# An antibody Fv against a trigger factor C-terminal domain-containing protein

The target, a trigger factor C-terminal domain-containing protein or one domain of it: MQILEEVAKALNIDQEGLQKESLKTFLEKELRNTEAEIYKIAVKHGIRSILELDEKLKRREVTEEDIMDDFMELDYLESRKDKLLKVMEKIK

The starting antibody Fv: VH: QVQLVQSGAEVKKPGASVKVSCKASGYTFTKDFIHWVRQAPGQGLEWMGRINPKNGEAKYAPRLQDRVTMTRDTSTSTVYMELSSLRSEDTAVYYCARFLHLSDDGKDVWGQGTTVTVSS VL: DVVMTQSPLSLPVTLGQPASISCKSSQSLLGRYGYFFFNWFQQRPGQSPRRLIYKGSNRLSGVPDRFSGSGSGTDFTLKISRVEAEDVGVYYCMQALRGSYTFGQGTRLEIK

A model of the two together, with the target as the first chain:
Amino acid sequence: MQILEEVAKALNIDQEGLQKESLKTFLEKELRNTEAEIYKIAVKHGIRSILELDEKLKRREVTEEDIMDDFMELDYLESRKDKLLKVMEKIK
Amino acid sequence: QVQLVQSGAEVKKPGASVKVSCKASGYTFTKDFIHWVRQAPGQGLEWMGRINPKNGEAKYAPRLQDRVTMTRDTSTSTVYMELSSLRSEDTAVYYCARFLHLSDDGKDVWGQGTTVTVSS
Amino acid sequence: DVVMTQSPLSLPVTLGQPASISCKSSQSLLGRYGYFFFNWFQQRPGQSPRRLIYKGSNRLSGVPDRFSGSGSGTDFTLKISRVEAEDVGVYYCMQALRGSYTFGQGTRLEIK
């Protein structure tokens, strides 16, 4: 808060606007990073989502030993993406 | 027929090590994790860790990671669990098991258990 | 570390009556599409354990339909609609979040 106020004053810009734009930029960067990590796993397994990975597992096209770490990571990343999108809606 | 056969009972002194074997048959050995689970007399189940038989990578329960080592020999379809620096509280039945977490392929199997007794 | 706490620890039940076993985790085990990183196991007297339920609610083949599992992220329930003599044993919940697995303490089901 104190640093945000000092930057706004030094640059002659609205403090409330600076705060909102800074949060948007941070969240957009986090979303891009999350989507990039999702894409890496998706390409590796030829899937569009964790649902498709789970379907491959049910059909025995992959084994748990081969995909377990990626399954856990993809579950986390997809959940994080949804959370980031929800938080970004609140800033609009 | 899917089967896990474990090595026989062991009696050890405190401070020693024990190595329990678990031989798999009736399925493709390298396709699924093998878990190790122990049960002290009159107590509940404790997950010790799992090994990926395909590449030998293992993950251990945090409380045991300094004392447990899991290995495999693909030529004999056998996994091993070695527990070092034994204490009296390590007295238990030790199971190897093949079970999945996210699915069911009808091939879940547990070994018969290996009793390890640690006494002075 | 994910802590799994079962209740009750002892459950005497009359044959033919329902039974309910609770398990609480210290962290949410909820997955993306309503599944859970959560299993139920049964151990009959003198036998090795066996898996009953995976992903919180999916019965393994050969498990009777009187068994059902449900959950809400941190709170999980195993129900037996009508207890039979063969259901005597100890029931364990297990979490498998982040590749480090933990059993609950167990619930001993006995016929009264």

The site is mostly helical. Its hydrophobic residues, including I50, L51, L57, M68, F71 and M72, lie among many acidic ones. The heavy chain meets the stretch from L57 to F71, while the first light-chain loop reaches I50, L51 and the stretch from F71 to D82.

Binder residues are labelled heavy or light, and unlabelled residues belong to the target. Numbering is sequential along each chain and follows no antibody scheme. Each mutant is made from, and compared with, the best design so far, called the parent. All structures and binding effects here are computed, and would need experiments to confirm them.

## The heavy loops at E64 and E65, and the light loop at I50

Mutant 1 changes heavy D to A at position 32 and heavy N to Y at position 52. Here is what the pair does: it sharply lowers predicted affinity. In the parent, heavy D32 in CDR-H1 hydrogen-bonds through its backbone to E65, and heavy N52 in CDR-H2 rests against the same glutamate. The mutant cannot be placed reliably, so a disturbed fit around E65 is only an inference.

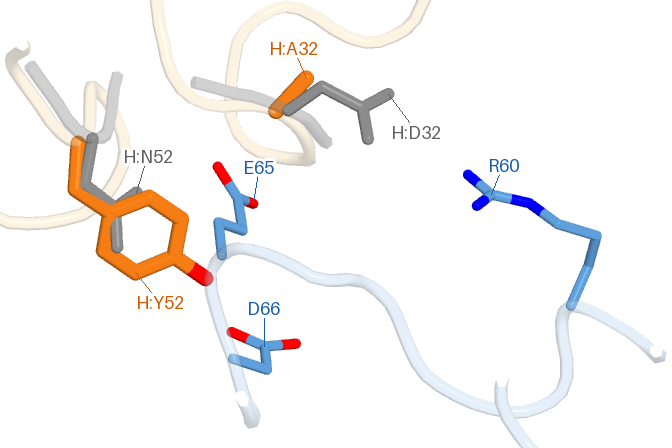
Heavy N to Y at position 52 and D to A at position 32, overlaid on the parent's pose, with old side chains gray, new ones orange and target R60, E65 and D66 blue. Each close-up shows one of several predicted models, with close polar atoms joined by dashes; the text follows the consensus of the predictions, so the two can differ.

Mutant 2 changes heavy L to H at position 102 and light Y to R at position 33. Under these edits, predicted affinity moves downward. Heavy L102 in CDR-H3 lies against L57, E64, M68 and F71, and light Y33 in CDR-L1 covers I50 and L51. The new contacts are uncertain, but both edits bring more polar groups to largely greasy surfaces, a plausible cost.

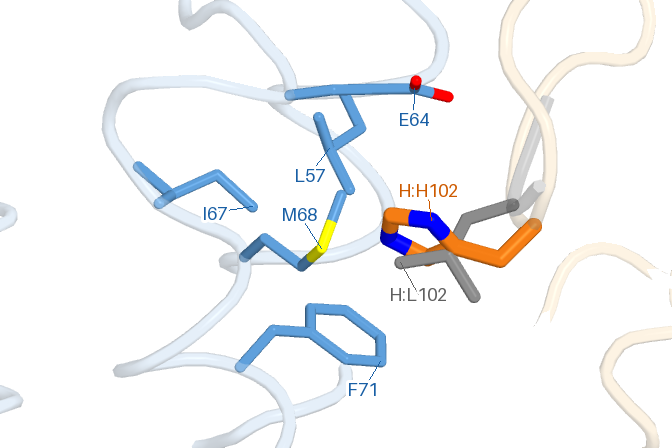
Heavy L to H at position 102, with target L57, E64, I67, M68 and F71.

Mutant 3, with light Y to F at position 33 and light Y to L at position 101, is predicted to underperform the parent. The first edit removes the hydroxyl from the ring over I50 and L51. The second removes a CDR-L3 ring that only grazes M68. No dependable structure emerges to show which loss matters.

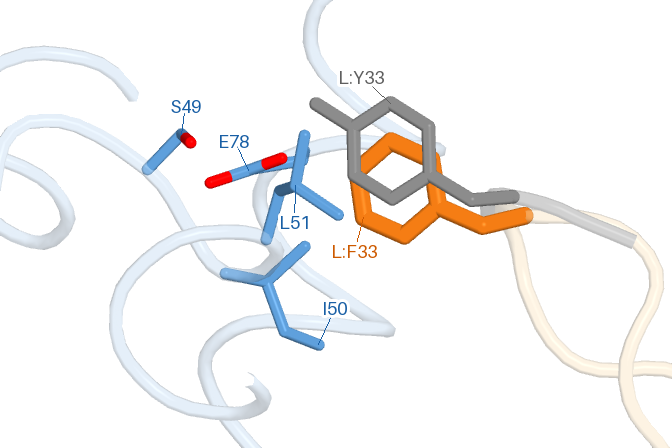
Light Y to F at position 33, with target S49, I50, L51 and E78.

Mutant 4 has three heavy edits: D to E at position 32, R to K at position 50 and L to I at position 102. Its computed binding strength seems far lower than the parent's. The original residues respectively bond to E65, brush D69 and sit against M68 and F71. Each replacement preserves charge or hydrophobicity, which suggests that shape matters, although the mutant's arrangement is unresolved.

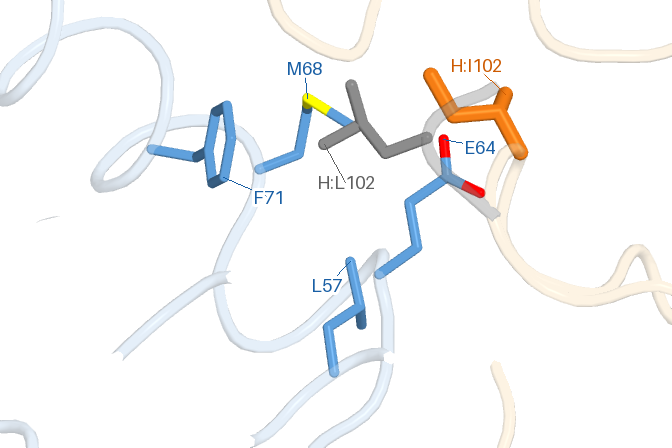
Heavy L to I at position 102, with target L57, E64, M68 and F71.

Mutant 5 changes heavy D to Y at position 32, heavy N to Y at position 52 and heavy L to F at position 102. Taken together, these edits appear to disfavor modelled binding. Aromatic rings replace smaller side chains beside E65 and at the M68 and F71 patch. Crowding is possible, but there is no trustworthy pose to check it against.

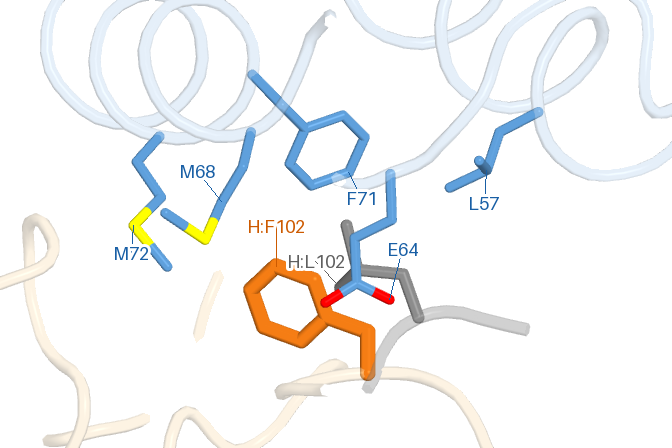
Heavy L to F at position 102, with target L57, E64, M68, F71 and M72.

## The helical face from M68 to D82

Mutant 6 changes heavy L to M at position 102, light R to Y at position 32 and light A to L at position 96. This combination within the binding region is predicted to favor binding. Heavy M102 keeps the backbone hydrogen bond to E64 and the packing against M68 and F71, though it no longer leans on L57 or E64. Light Y32 gives up arginine's salt bridges to E78 and D82, lies along E78, S79 and D82, and retains the backbone bond to D75.

In CDR-L3, light L96 settles against M72, which alanine hardly reaches. Elsewhere, heavy D32 gains a hydrogen bond to the E64 backbone. Better surface fit may outweigh the lost charge pairs, but no single edit can take the credit. All three carry forward in the new parent.

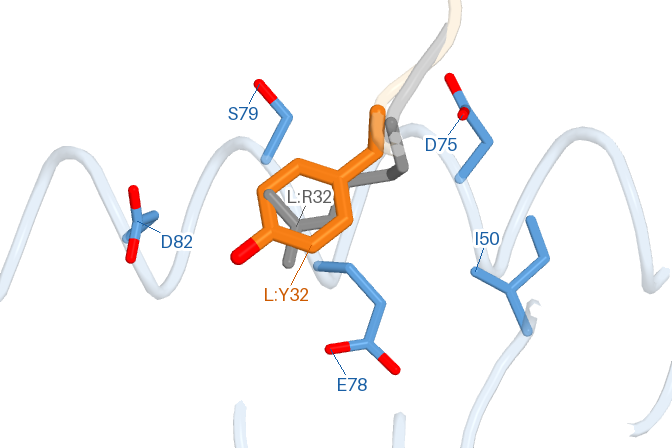
Light R to Y at position 32, with target I50, D75, E78, S79 and D82.

Mutant 7 changes heavy D to Y at position 32, heavy S to R at position 103 and light Y to R at position 32. Here the result is a steep fall in predicted affinity. Light R32 recovers its salt bridges, but heavy Y32 loses the hydrogen bonds to E64 and E65. Heavy R103 trades serine's bonds to E64 for contact with L57 and puts a positive charge near R60. The damage around E64 probably exceeds anything the salt bridges return.

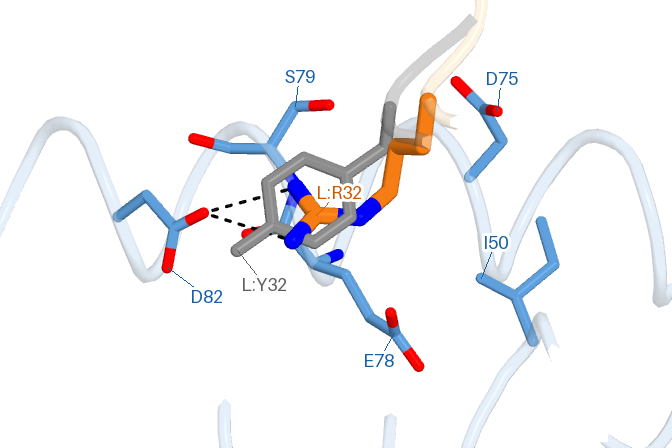
Light Y to R at position 32, with target I50, D75, E78, S79 and D82.

Mutant 8 changes light G to Y at position 31 and light Y to F at position 33. Under this pair, computed affinity moves far downward. Light Y31 presses against M72 and D75, where glycine only skims D75. Light F33 keeps I50, loses L51 and adds a backbone bond to D75. Across the interface, heavy D32 and heavy N52 lose their bonds to the target backbone, so the added bulk may shift the whole Fv.

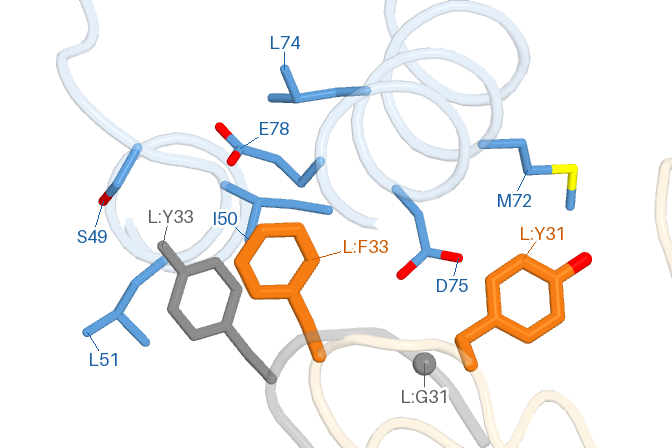
Light Y to F at position 33 and G to Y at position 31, with target residues including I50, L51, M72 and D75.

Mutant 9, with heavy K to N at position 31, light Y to F at position 33 and light Y to H at position 35, is expected to underperform the parent. Heavy N31, like the lysine, stays at the fringe near E65. Light F33 again lets go of L51, this time reaching E78. Light H35 keeps F71 but loses tyrosine's packing and hydrogen bond with D75, perhaps because the shorter side chain cannot span the gap.

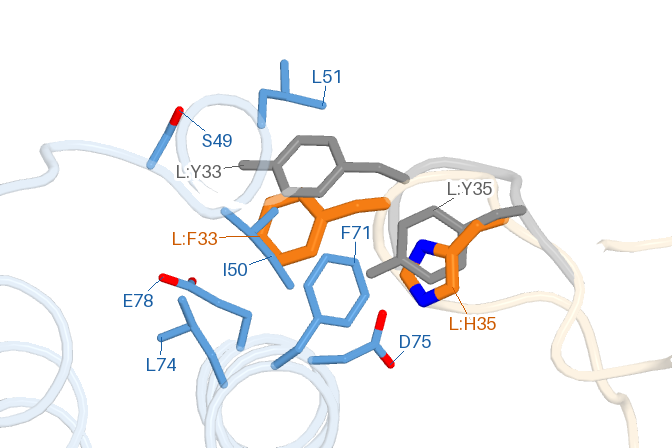
Light Y to F at position 33 and Y to H at position 35, with target residues including I50, L51, F71 and D75.

## CDR-H3 and the surroundings of E64

Mutant 10 changes heavy P to Q at position 53, heavy H to R at position 101 and light R to I at position 98. Its predicted binding strength is far below the parent's. In the parent, heavy P53 just reaches E65, heavy H101 hydrogen-bonds to E64, and light R98 pairs with E73 while resting on Y76. Isoleucine cannot keep that salt bridge, but without a reliable pose the size of the drop remains unexplained.

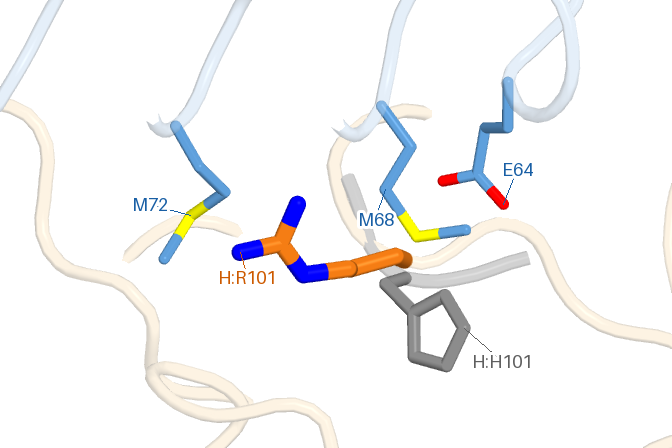
Heavy H to R at position 101, with target E64, M68 and M72.

Mutant 11 changes heavy M to L at position 102, heavy S to Y at position 103 and light L to A at position 96. As a set, these appear to strongly disfavor modelled binding. Heavy L102 still covers M68 and F71, while light A96 nearly loses M72. Heavy Y103 reaches D54, L57 and K58 and keeps its backbone bond to E64, but serine's side-chain bond is gone. As in mutant 7, a small hydroxyl seems to suit E64 better, though the two reversions may share the blame.

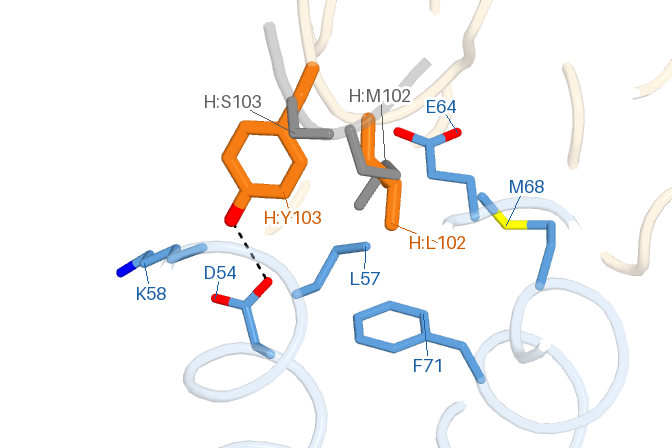
Heavy M to L at position 102 and S to Y at position 103, with target D54, L57, K58, E64, M68 and F71.

Mutant 12 changes heavy D to Y at position 32, heavy L to G at position 100 and light Y to R at position 32. These edits in the binding loops are predicted to disfavor binding heavily. They remove the aspartate bonded to the E64 backbone, the leucine resting on E64 and the ring along E78, S79 and D82. Glycine may also loosen CDR-H3, but the new geometry is too uncertain to say.

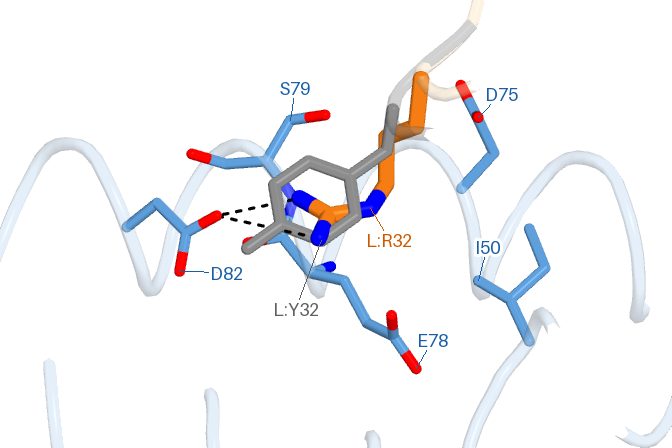
Light Y to R at position 32, beside target I50, D75, E78, S79 and D82.

Mutant 13 changes heavy K to L at position 31 and heavy H to I at position 101. Here is what these edits do: they raise predicted affinity. Heavy I101 keeps the backbone bond to E64 and exchanges histidine's side-chain bond for packing against M68. Heavy L31 only brushes T63 and E65.

Hydrophobic contact with methionine is a reasonable explanation, though neither edit is tested alone. The gain comes even as heavy D32 sits close to the like charges of E64 and E65, and heavy D104 loses a backbone bond to R60. Both edits carry forward in the new parent.

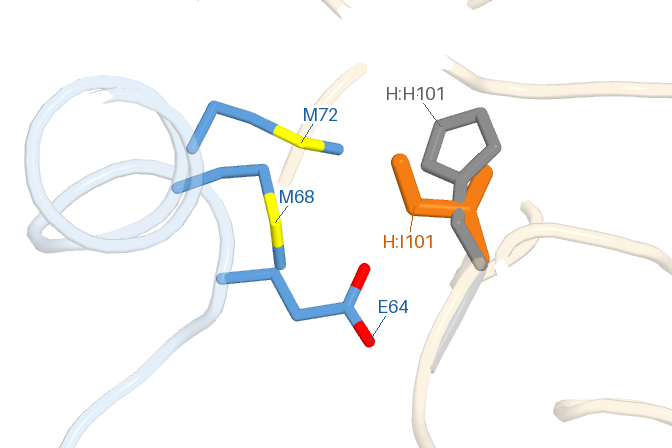
Heavy H to I at position 101, with target E64, M68 and M72.

Mutant 14 changes heavy G to D at position 106 and light R to Q at position 59. Under these edits, predicted affinity hardly moves. Neither original residue has a steady hold on the target. Heavy D106 now grazes R60, and light Q59 in CDR-L2 stays clear. Heavy D32 loses its bonds to E65 but also its charge conflict with E64, changes that may offset each other. The parent stays.

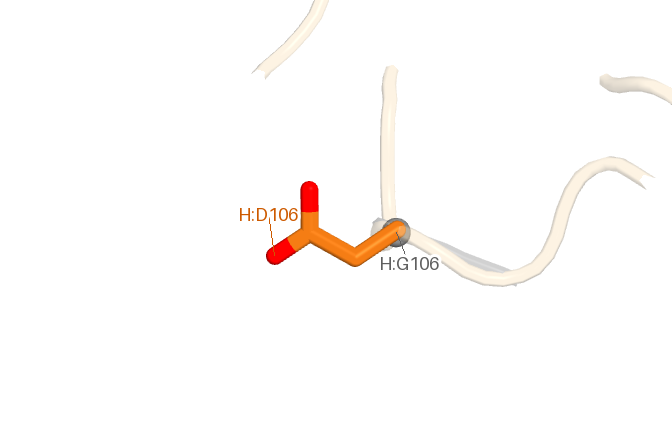
Heavy G to D at position 106, with no target residue near enough to draw.

## The I50 and L51 patch and the acidic stretch from E64 to D69

Mutant 15, with heavy D to Y at position 32 and light Y to H at position 33, is predicted to underperform the parent by a wide margin. Light H33 retains I50 and L51 and adds a hydrogen bond to E78. Heavy Y32 keeps its own backbone bond to E65, but loses aspartate's bonds to the backbone of E64 and E65. Heavy N52 loses its bond there too, pointing to a weakened heavy-chain anchor.

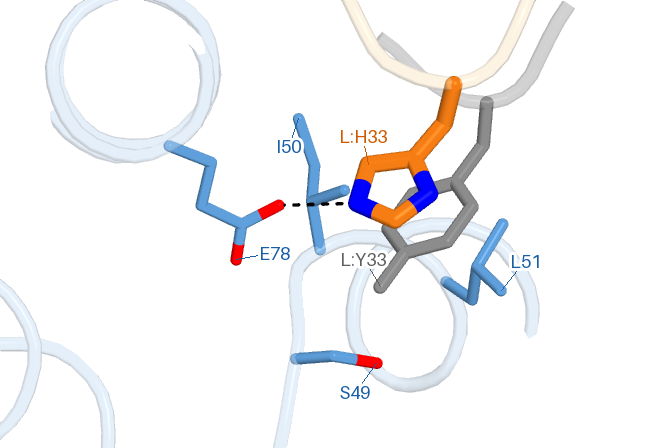
Light Y to H at position 33, with target S49, I50, L51 and E78.

Mutant 16 changes heavy G to D at position 106, light Y to H at position 33 and light L to S at position 97. Its computed binding strength seems lower than the parent's. Heavy position 106 and light position 97 make no steady contact before or after. Light H33 again keeps its packing and bonds to E78, while heavy D32 loses its bonds to E65. Mutant 14 tolerates that same loss, so the contacts do not readily explain the result.

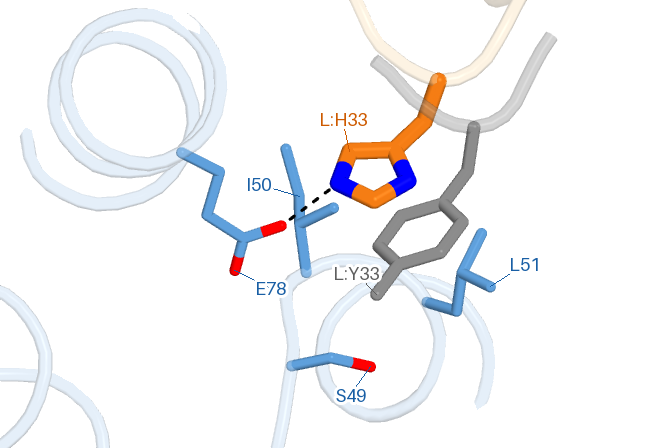
Light Y to H at position 33, beside target S49, I50, L51 and E78.

Mutant 17 changes heavy D to P at position 104 and light Y to H at position 33. Taken as a pair, the edits appear to disfavor modelled binding. Heavy P104 rests on K58, where aspartate only skims R60. Light H33 once more adds the E78 bond, and heavy D32 again loses its E65 bonds. The recurring histidine suggests that tyrosine covers I50 and L51 better, although that edit is never isolated.

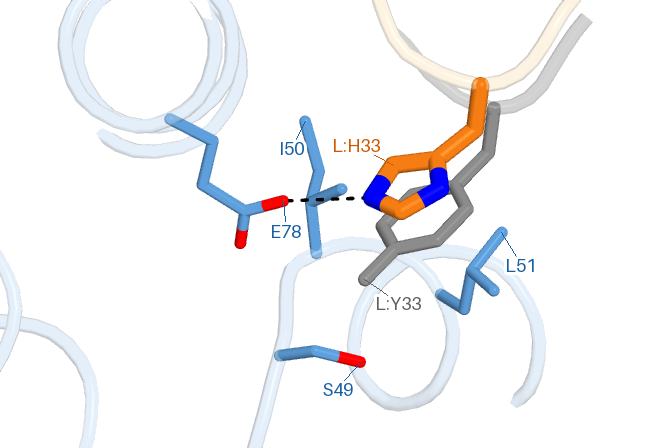
Target S49, I50, L51 and E78 around light Y to H at position 33.

Mutant 18 changes heavy D to E at position 32 and heavy K to D at position 59. Within the binding region, the pair has a roughly neutral influence on predicted binding. Heavy E32 keeps the bonds to the backbone of E64 and E65, and its longer side chain forms a salt bridge with R60. Heavy D59 turns a salt bridge with D69 into a meeting of like charges. A gain and a loss may cancel, and neither edit is kept.

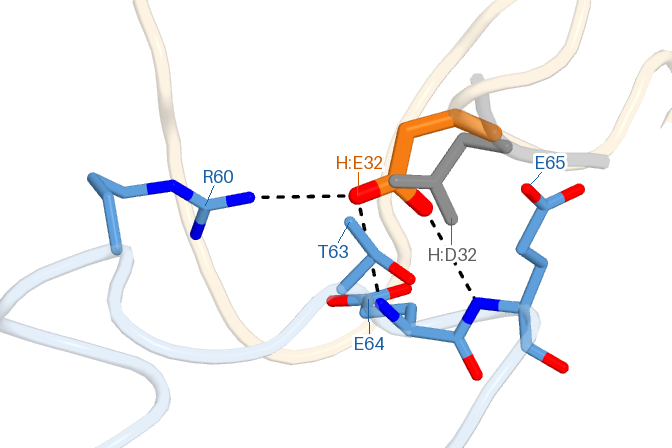
Heavy D to E at position 32, with target R60, T63, E64 and E65.

## The whole interface

The best design overall is mutant 13: VH: QVQLVQSGAEVKKPGASVKVSCKASGYTFTLDFIHWVRQAPGQGLEWMGRINPKNGEAKYAPRLQDRVTMTRDTSTSTVYMELSSLRSEDTAVYYCARFLIMSDDGKDVWGQGTTVTVSS VL: DVVMTQSPLSLPVTLGQPASISCKSSQSLLGYYGYFFFNWFQQRPGQSPRRLIYKGSNRLSGVPDRFSGSGSGTDFTLKISRVEAEDVGVYYCMQLLRGSYTFGQGTRLEIK

It carries heavy K to L at position 31, H to I at position 101 and L to M at position 102, plus light R to Y at position 32 and A to L at position 96. It is predicted to bind far better than the start, with moderate confidence in the modelled interface.

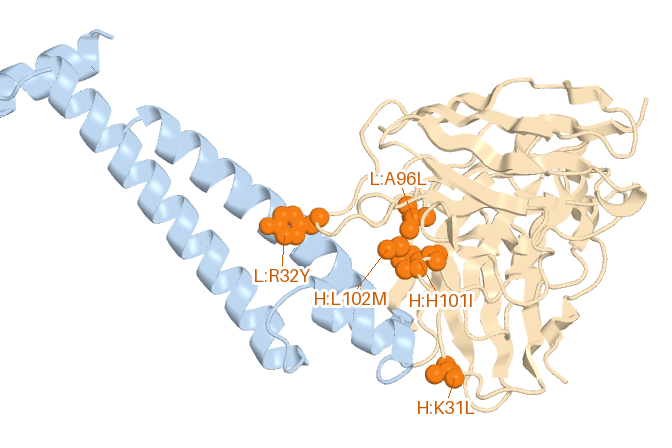
The final complex, with the target pale blue, the binder pale orange and side chains that differ from the start as orange spheres.

The predictions favor a hydrogen-bonded anchor at E64 and E65, built from an acidic side chain at heavy position 32, heavy N52, the small hydroxyl of heavy S103 and the CDR-H3 backbone. Beside it, they favor hydrophobic cover for M68 and F71, supplied by heavy I101 and the flexible heavy M102. Heavy R50, heavy K54 and heavy K59 provide positive partners for D66 and D69.

On the light chain, they favor tyrosine at position 32 along E78, S79 and D82, at position 33 over I50 and L51, and at position 35 against F71 and D75, with light F37 alongside. Because every mutant combines edits, these preferences are inferences. The predictions argue against alanine or tyrosine at heavy position 32, bulk at heavy position 103, rings or isoleucine at heavy position 102, and replacing light Y33. Acidic as the site is, they give no support to adding positive charge at the expense of close fit.